The starting design was a 63-residue helical minibinder that laid its first two helices across a largely helical face of its target, a rubrerythrin diiron-binding domain-containing protein from Methanohalobium.

Target sequence: MTGIKSKNGLIDQIKKNYWIEADMEQLVIWETRIKLKGDEKESLDTLAYESEEHKFLLEKWIEIMNLSIPETRPRGIPEENFDFSNLDSSQMFDVIQNYEIILRDSYTDLRDIDEPLLKKLVPDESYIDDFRSDMDELVSEEQNHINICQSHIGGFKSIYG

Starting binder sequence: MSKWDKMSKKSKERKAKRYLKGLLNVVTKIEDKDEIDELLDRMEEREDAKEAVEEVREWLKNQ

Computed backbone of the complex, before any changes:
Amino acid sequence: MTGIKSKNGLIDQIKKNYWIEADMEQLVIWETRIKLKGDEKESLDTLAYESEEHKFLLEKWIEIMNLSIPETRPRGIPEENFDFSNLDSSQMFDVIQNYEIILRDSYTDLRDIDEPLLKKLVPDESYIDDFRSDMDELVSEEQNHINICQSHIGGFKSIYG
Amino acid sequence: MSKWDKMSKKSKERKAKRYLKGLLNVVTKIEDKDEIDELLDRMEEREDAKEAVEEVREWLKNQ
Repeated sequence: MTGIKSKNGLIDQIKKNYWIEADMEQLVIWETRIKLKGDEKESLDTLAYESEEHKFLLEKWIEIMNLSIPETRPRGIPEENFDFSNLDSSQMFDVIQNYEIILRDSYTDLRDIDEPLLKKLVPDESYIDDFRSDMDELVSEEQNHINICQSHIGGFKSIYG
Repeated sequence: MSKWDKMSKKSKERKAKRYLKGLLNVVTKIEDKDEIDELLDRMEEREDAKEAVEEVREWLKNQ
């Protein structure tokens, strides 16, 4: 089931998700730049706030596993800094939704990680259920973020997406 | 007590560095100085962005 086949693959996935969550909390800069208002502003505020919470949850697991918080962009993350200057709100939420889908699928893989691989990183077996429970909660929360984005993606894109 | 006040020193430093990077990315795409000032003034209202805004303002003085 899971695409994660090695200890290093598990480490790489955790670091990738951390980086994406940290980038997503910066959506407030773009919200401010484009002077977003109303329900769209409220939605971006929610996404940024919850992405910071997810980032902190990942920091805790990084510490439990005795890993380093990434200081540079991990490989395999889309290369773009966000640039919403010339996008309408539907296009902006479509870009954001693509990252939320990547995160949901990644947290699903982390939730479903083979127990022997996880055991190589956590201090003892008591952490296994806690890890799976935290990842399962993150899957649910990312699905909610996808739904939020979809509510702002209008017209032809939502039909084809 | 705000979420920012509860953060560790290391977490604050990491967030400030990311805000600085993000703000410079946006600011360098803006030609109008008044729009830059407006963005920085509004971001400065955020407790967690104040240090990054100060650093961007200092960077701009040297451009």

Nonpolar side chains from both helices gathered around target Ile29, with salt bridges on either side, while the binder's N-terminal loop reached target Phe56. All structures and outcomes described here were computed, and none was tested experimentally.

## Candidate 1: R14W

Binder Arg14, in helix 1, formed a salt bridge with target Glu59 and rested against Ile69. With tryptophan there, the candidate ranked lower than the starting design. The ring touched target Tyr18, Trp19, Ala22 and Ile69 and hydrogen-bonded to the Pro70 backbone, but this apparently did not repay the lost charge pair.

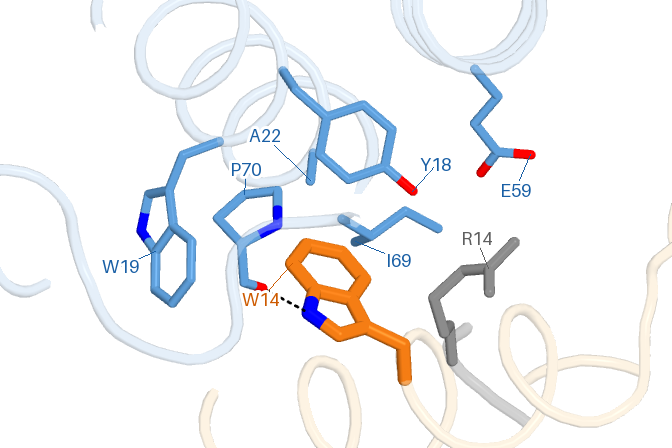
R14W, with the old side chain in gray, the new in orange, and target residues including Trp19, Glu59 and Ile69 in blue. Throughout, dashed lines are the polar contacts of just the one model drawn; the text goes by what most predictions agree on, which may be fewer bonds.

## Candidate 2: R14Q/E38K

These mutations replaced binder Arg14, the partner of target Glu59, and Glu38 in helix 2, the partner of target Lys35. The candidate ranked far lower. Gln14 hydrogen-bonded to target Tyr18 and the Pro70 backbone, while Lys38 found no stable contact. Losing both salt bridges was a plausible cause, although their costs could not be separated.

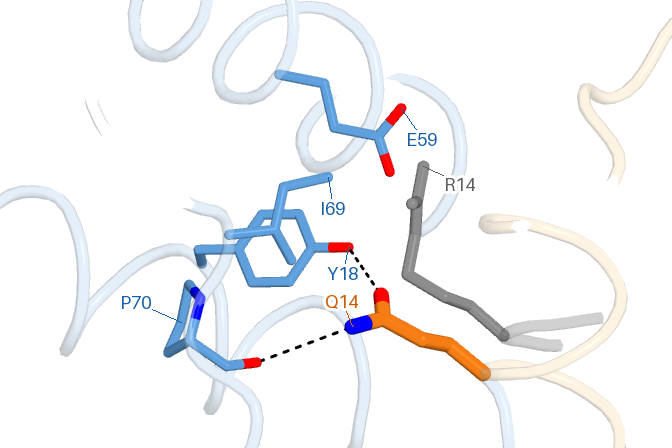
R14Q beside target Tyr18, Glu59, Ile69 and Pro70.

## Candidate 3: K3Y/R46Y

In the binder's loops, Lys3 lay against target Tyr49 and Phe56 and paired with Glu52 and Glu53, while Arg46 touched target Val28. The double mutant underperformed in silico. Tyr46 still reached Val28, but Tyr3 retained only Phe56, suggesting that the two glutamates needed a positive partner.

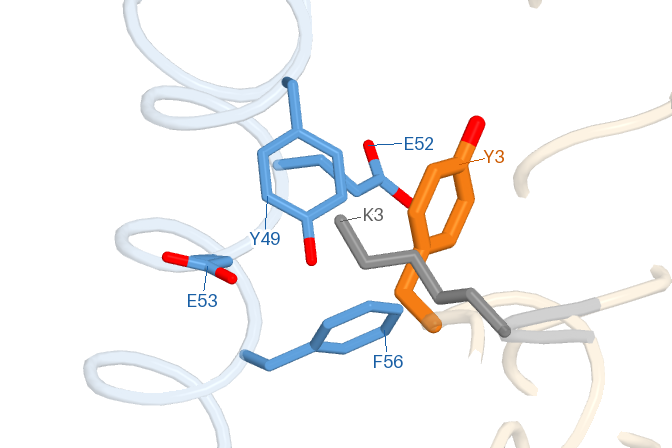
K3Y beside target Tyr49, Glu52, Glu53 and Phe56.

## Candidate 4: N25D/I30F

Binder Asn25, in helix 1, touched target Asn81 and hydrogen-bonded to the Phe82 backbone; Ile30, in the following loop, met target Arg33. This candidate was predicted to bind much more weakly. Phe30 kept the Arg33 contact, but Asp25 only grazed its former partners. Aspartate lacks asparagine's side-chain hydrogen-bond donor, a likely handicap, though the bulk of Phe30 may also have contributed.

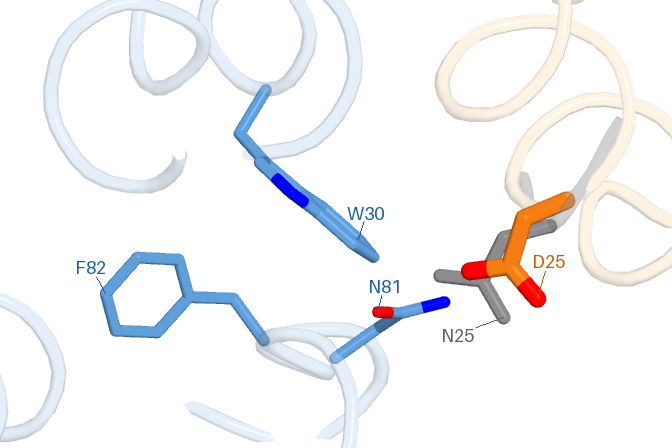
N25D near target Trp30, Asn81 and Phe82.

## Candidate 5: K3R/L39F

Binder Lys3 paired with target Glu52 and Glu53, and Leu39 in helix 2 sat against target Thr32 and Arg33. The candidate ranked higher and became the working design. Arg3 kept both salt bridges and added hydrogen bonds to the side chain and backbone of target Tyr49, while Phe39 extended its packing to target Ile29. Each mutation preserved the old chemistry with greater reach, so either or both could have helped.

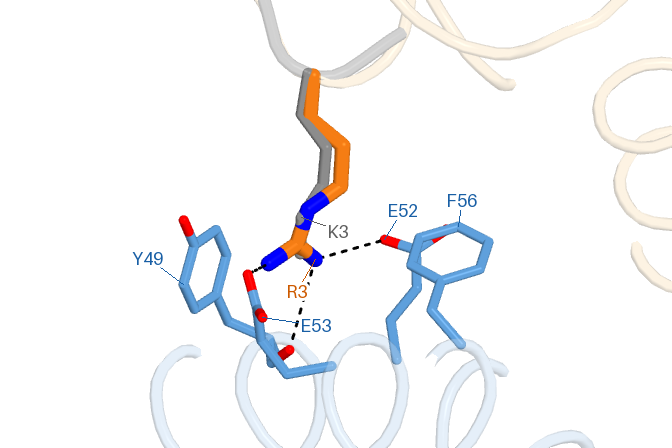
K3R among target Tyr49, Glu52, Glu53 and Phe56.

## Candidate 6: K29L/E38R

In the new working design, Lys29 and Glu38 formed salt bridges with target Asp83 and Lys35, respectively. Replacing both left the ranking essentially unchanged, and the mutations were not kept. Leu29 settled against target Trp30 and Asp83, whereas Arg38 had no lasting partner. Either these bridges mattered little or new contacts offset their loss.

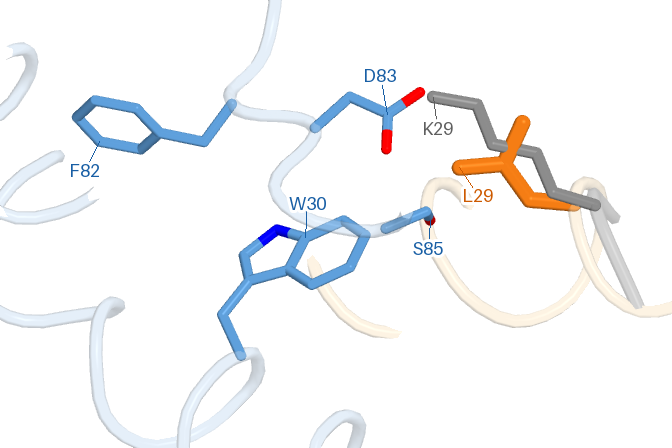
K29L near target Trp30, Phe82 and Asp83.

## Candidate 7: V26I

Binder Val26, in helix 1, contacted target Trp30 and Arg33. Isoleucine performed about equally in silico, so valine stayed. The longer side chain reached target Ile29, but binder Leu23 lost its contact with that residue, probably an even trade.

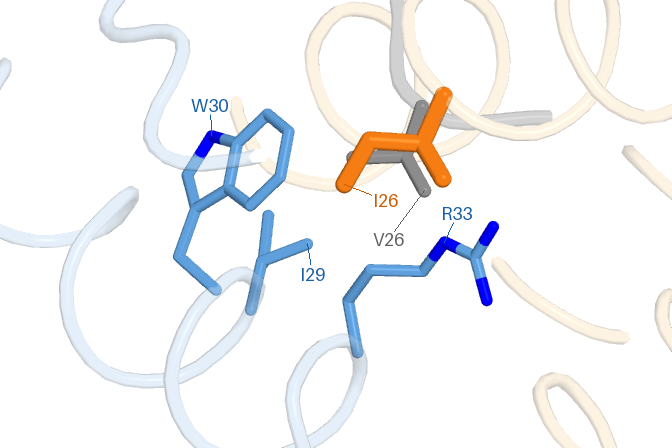
V26I beside target Ile29, Trp30 and Arg33.

## Candidate 8: G22L

Binder Gly22, in helix 1, scarcely reached target Gln26 and Ile29. The leucine variant was predicted to bind about as tightly and was set aside. Leu22 lay against target Glu25, Gln26 and Ile29, so there seemed to be room, but the contacts did not explain why filling it brought no gain.

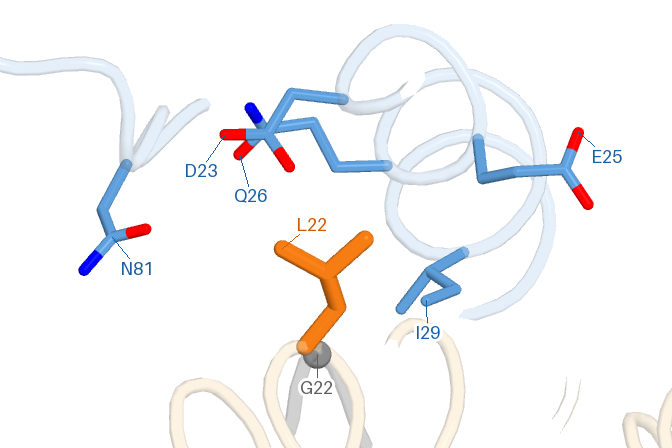
G22L near target Glu25, Gln26 and Ile29.

## Candidate 9: V26I/K50Q

Binder Val26, against target Trp30 and Arg33, was mutated along with Lys50, a helix 3 residue with no persistent target contact. The ranking hardly moved, and neither mutation was retained. Ile26 again gained target Ile29 as binder Leu23 lost it, and Gln50 remained unengaged, consistent with the same even trade.

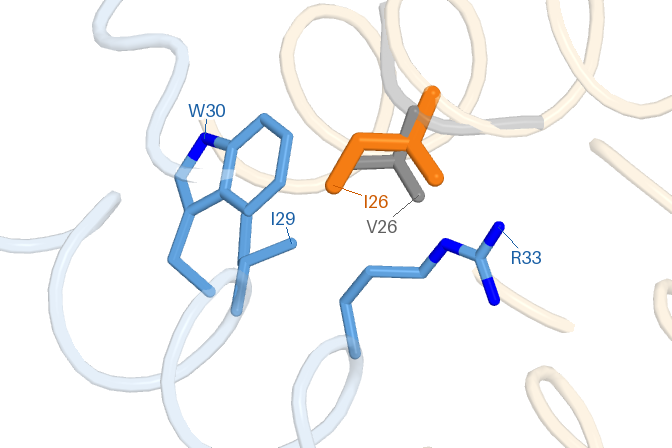
V26I with target Ile29, Trp30 and Arg33.

## Candidate 10: M43N

Binder Met43, in helix 2, leaned on target Ile29 and Thr32. Asparagine ranked lower. It hydrogen-bonded to Thr32 but no longer reached Ile29, and binder Phe39 lost its own Thr32 contact. A short polar group seemed a poor substitute for methionine's long nonpolar chain.

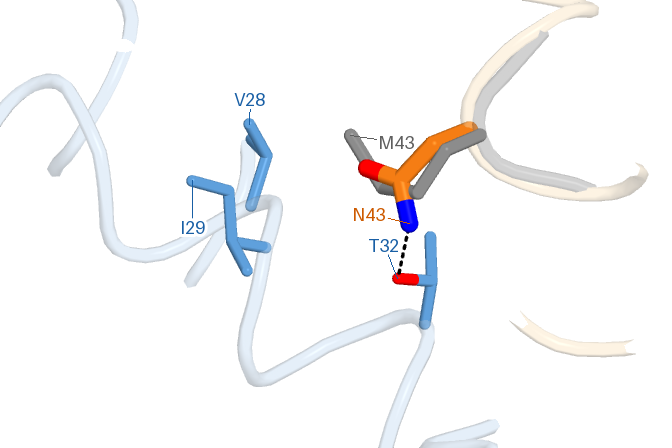
M43N beside target Val28, Ile29 and Thr32.

## Candidate 11: R18K/G22Y

In helix 1, binder Arg18 touched target Trp19 and Ala22 and paired with Asp23, while Gly22 only brushed target Gln26 and Ile29. The candidate ranked roughly level and was not adopted. Lys18 kept the salt bridge but lost the packing. Tyr22 may have compensated by hydrogen-bonding to target Asp23 and contacting Gln26 and Ile29.

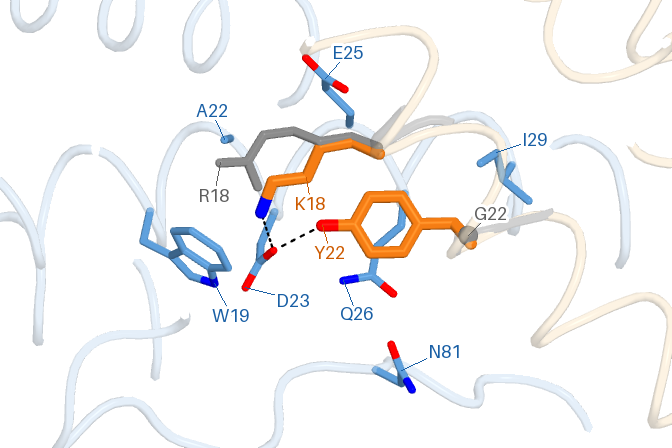
R18K/G22Y near target Trp19, Ala22, Asp23, Gln26 and Ile29.

## Candidate 12: R18W

Binder Arg18, with its bridge to target Asp23 and contacts with Trp19 and Ala22, was next mutated alone. Tryptophan outperformed it in silico and joined K3R/L39F in the working design. The ring spread across target Trp19, Ala22, Asp23 and Glu25, while binder Lys21 took over the Asp23 salt bridge. The gain probably came from broader packing that still left the aspartate paired.

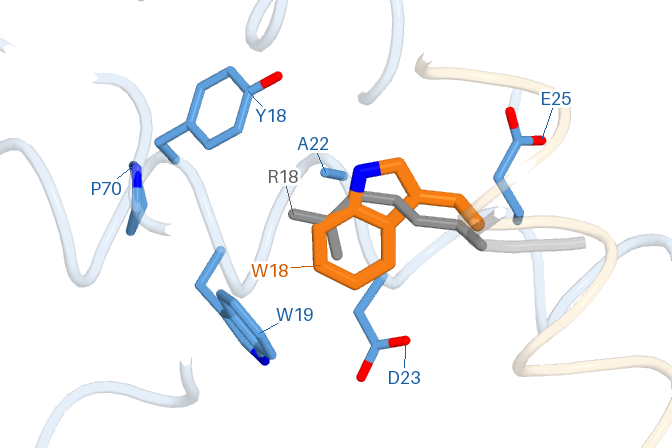
R18W among target Trp19, Ala22, Asp23 and Glu25.

## Candidate 13: R3Y

Binder Arg3 hydrogen-bonded to target Tyr49, paired with Glu52 and Glu53, and touched Phe56. The tyrosine variant was predicted to bind more weakly. Only the Phe56 contact survived, as in candidate 3, and this single mutation strengthened the inference that the acidic site preferred a cation.

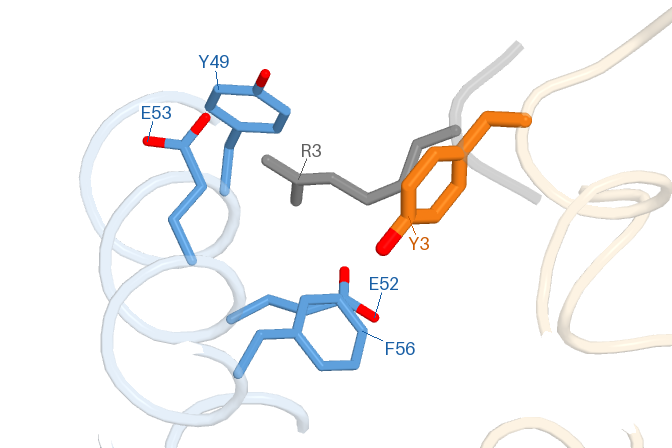
R3Y beside target Tyr49, Glu52, Glu53 and Phe56.

## Candidate 14: R14W/R42E

Binder Arg14 still paired with target Glu59, and Arg42 in helix 2 lay along target Thr32 and Lys35. Mutating both lowered the ranking. Trp14 hydrogen-bonded to target Tyr18 and kept Ile69, while Glu42 formed a salt bridge with target Lys35. As in candidates 1 and 2, losing the Glu59 bridge was a likely cost.

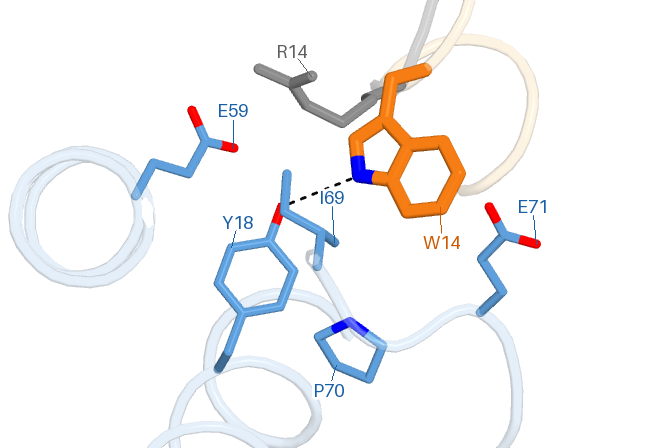
R14W near target Tyr18, Glu59 and Ile69.

## Candidate 15: K21E/M43L

Binder Lys21 paired with target Asp23 and hydrogen-bonded to Asn81, while Met43 covered target Ile29 and Thr32. The candidate underperformed in silico. Leu43 retained both contacts, but Glu21 held neither partner. Reversing the charge near an aspartate was the likelier cause, although leucine was not tested alone.

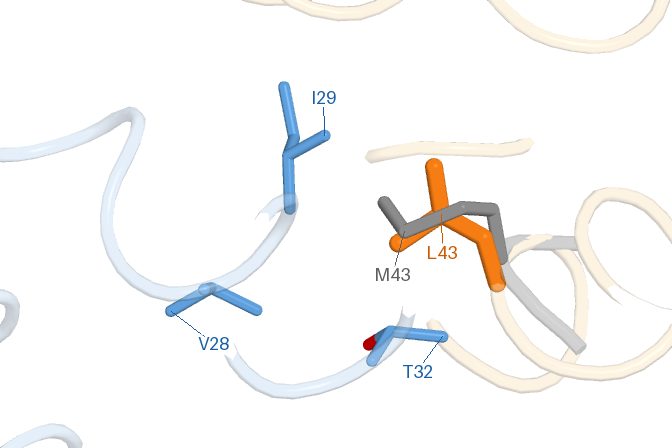
M43L beside target Val28, Ile29 and Thr32.

## Candidate 16: V26A/F39N

At the center of the interface, binder Val26 touched target Ile29, Trp30 and Arg33, and Phe39 touched target Ile29, Thr32 and Arg33. The double mutant ranked far lower. Ala26 reached only Trp30, and Asn39 kept Thr32 while hydrogen-bonding to the Ile29 backbone. Together, the smaller side chains probably hollowed out the nonpolar center.

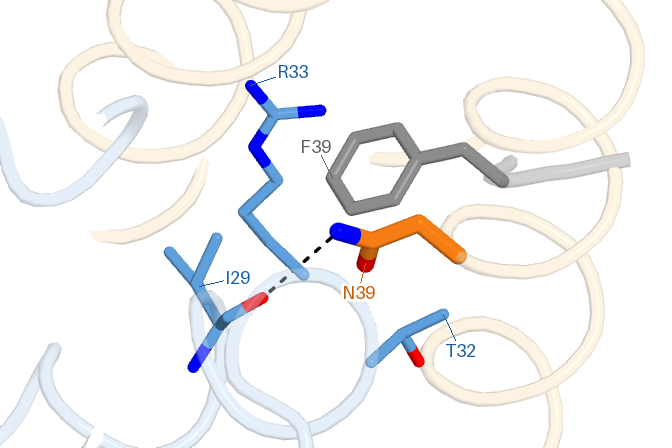
F39N beside target Ile29, Thr32 and Arg33.

## Candidate 17: K21S/M43V

These mutations shortened binder Lys21, which engaged target Asp23 and Asn81, and Met43, which spanned target Ile29 and Thr32. Predicted binding weakened. Ser21 lost both partners and merely skimmed target Gln26, while Val43 reached only Thr32. Either loss could have accounted for the decline.

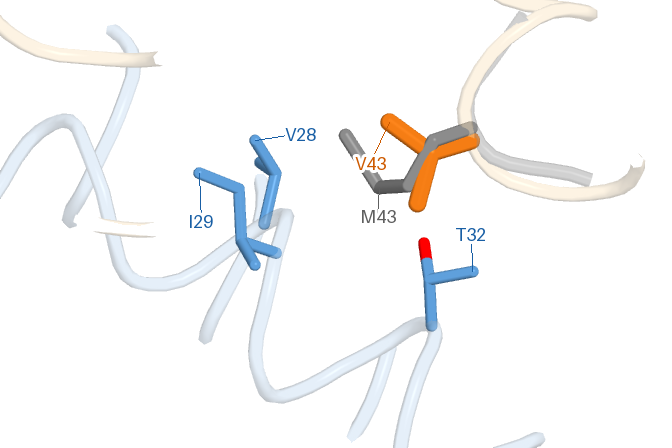
M43V near target Val28, Ile29 and Thr32.

## The final design and the target's preferences

The best design overall was candidate 12, which carried K3R/R18W/L39F, ranked higher than the start and had a confidently predicted interface.

Final binder sequence: MSRWDKMSKKSKERKAKWYLKGLLNVVTKIEDKDEIDEFLDRMEEREDAKEAVEEVREWLKNQ

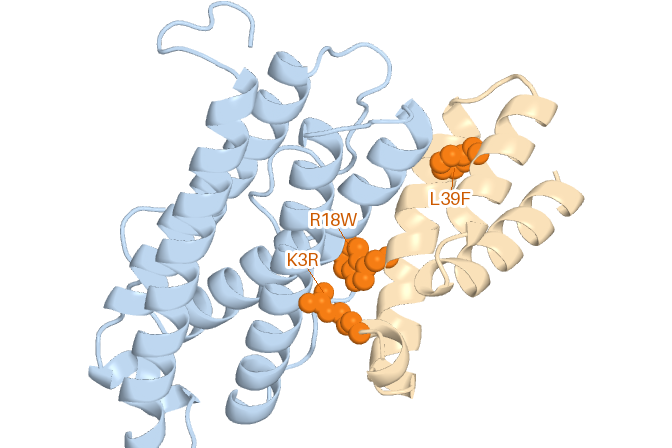
The final complex, with the target in pale blue, the binder in pale orange and the K3R/R18W/L39F side chains as orange spheres.

The predictions favored a well-filled nonpolar center over target Ile29, Trp30, Thr32 and Arg33, supplied by valine or isoleucine at binder position 26, phenylalanine at 39 and methionine at 43. Nearby, they favored tryptophan at binder position 18, over target Trp19 and Ala22.

Around this center, they favored positive side chains facing the target's acids: binder Arg3 at Glu52 and Glu53, Arg14 at Glu59, and probably Lys21 at Asp23. Binder Asn25 also appeared worth keeping for its hydrogen bond to the target backbone, whereas positions 22, 29 and 50 tolerated the mutations tried without clear benefit.

The changes to avoid, by these predictions, were small or polar side chains in the center and the removal of a positive charge that left a target acid unpaired. Tryptophan for arginine helped at binder position 18, where another residue inherited the salt bridge, and hurt at position 14, where none did.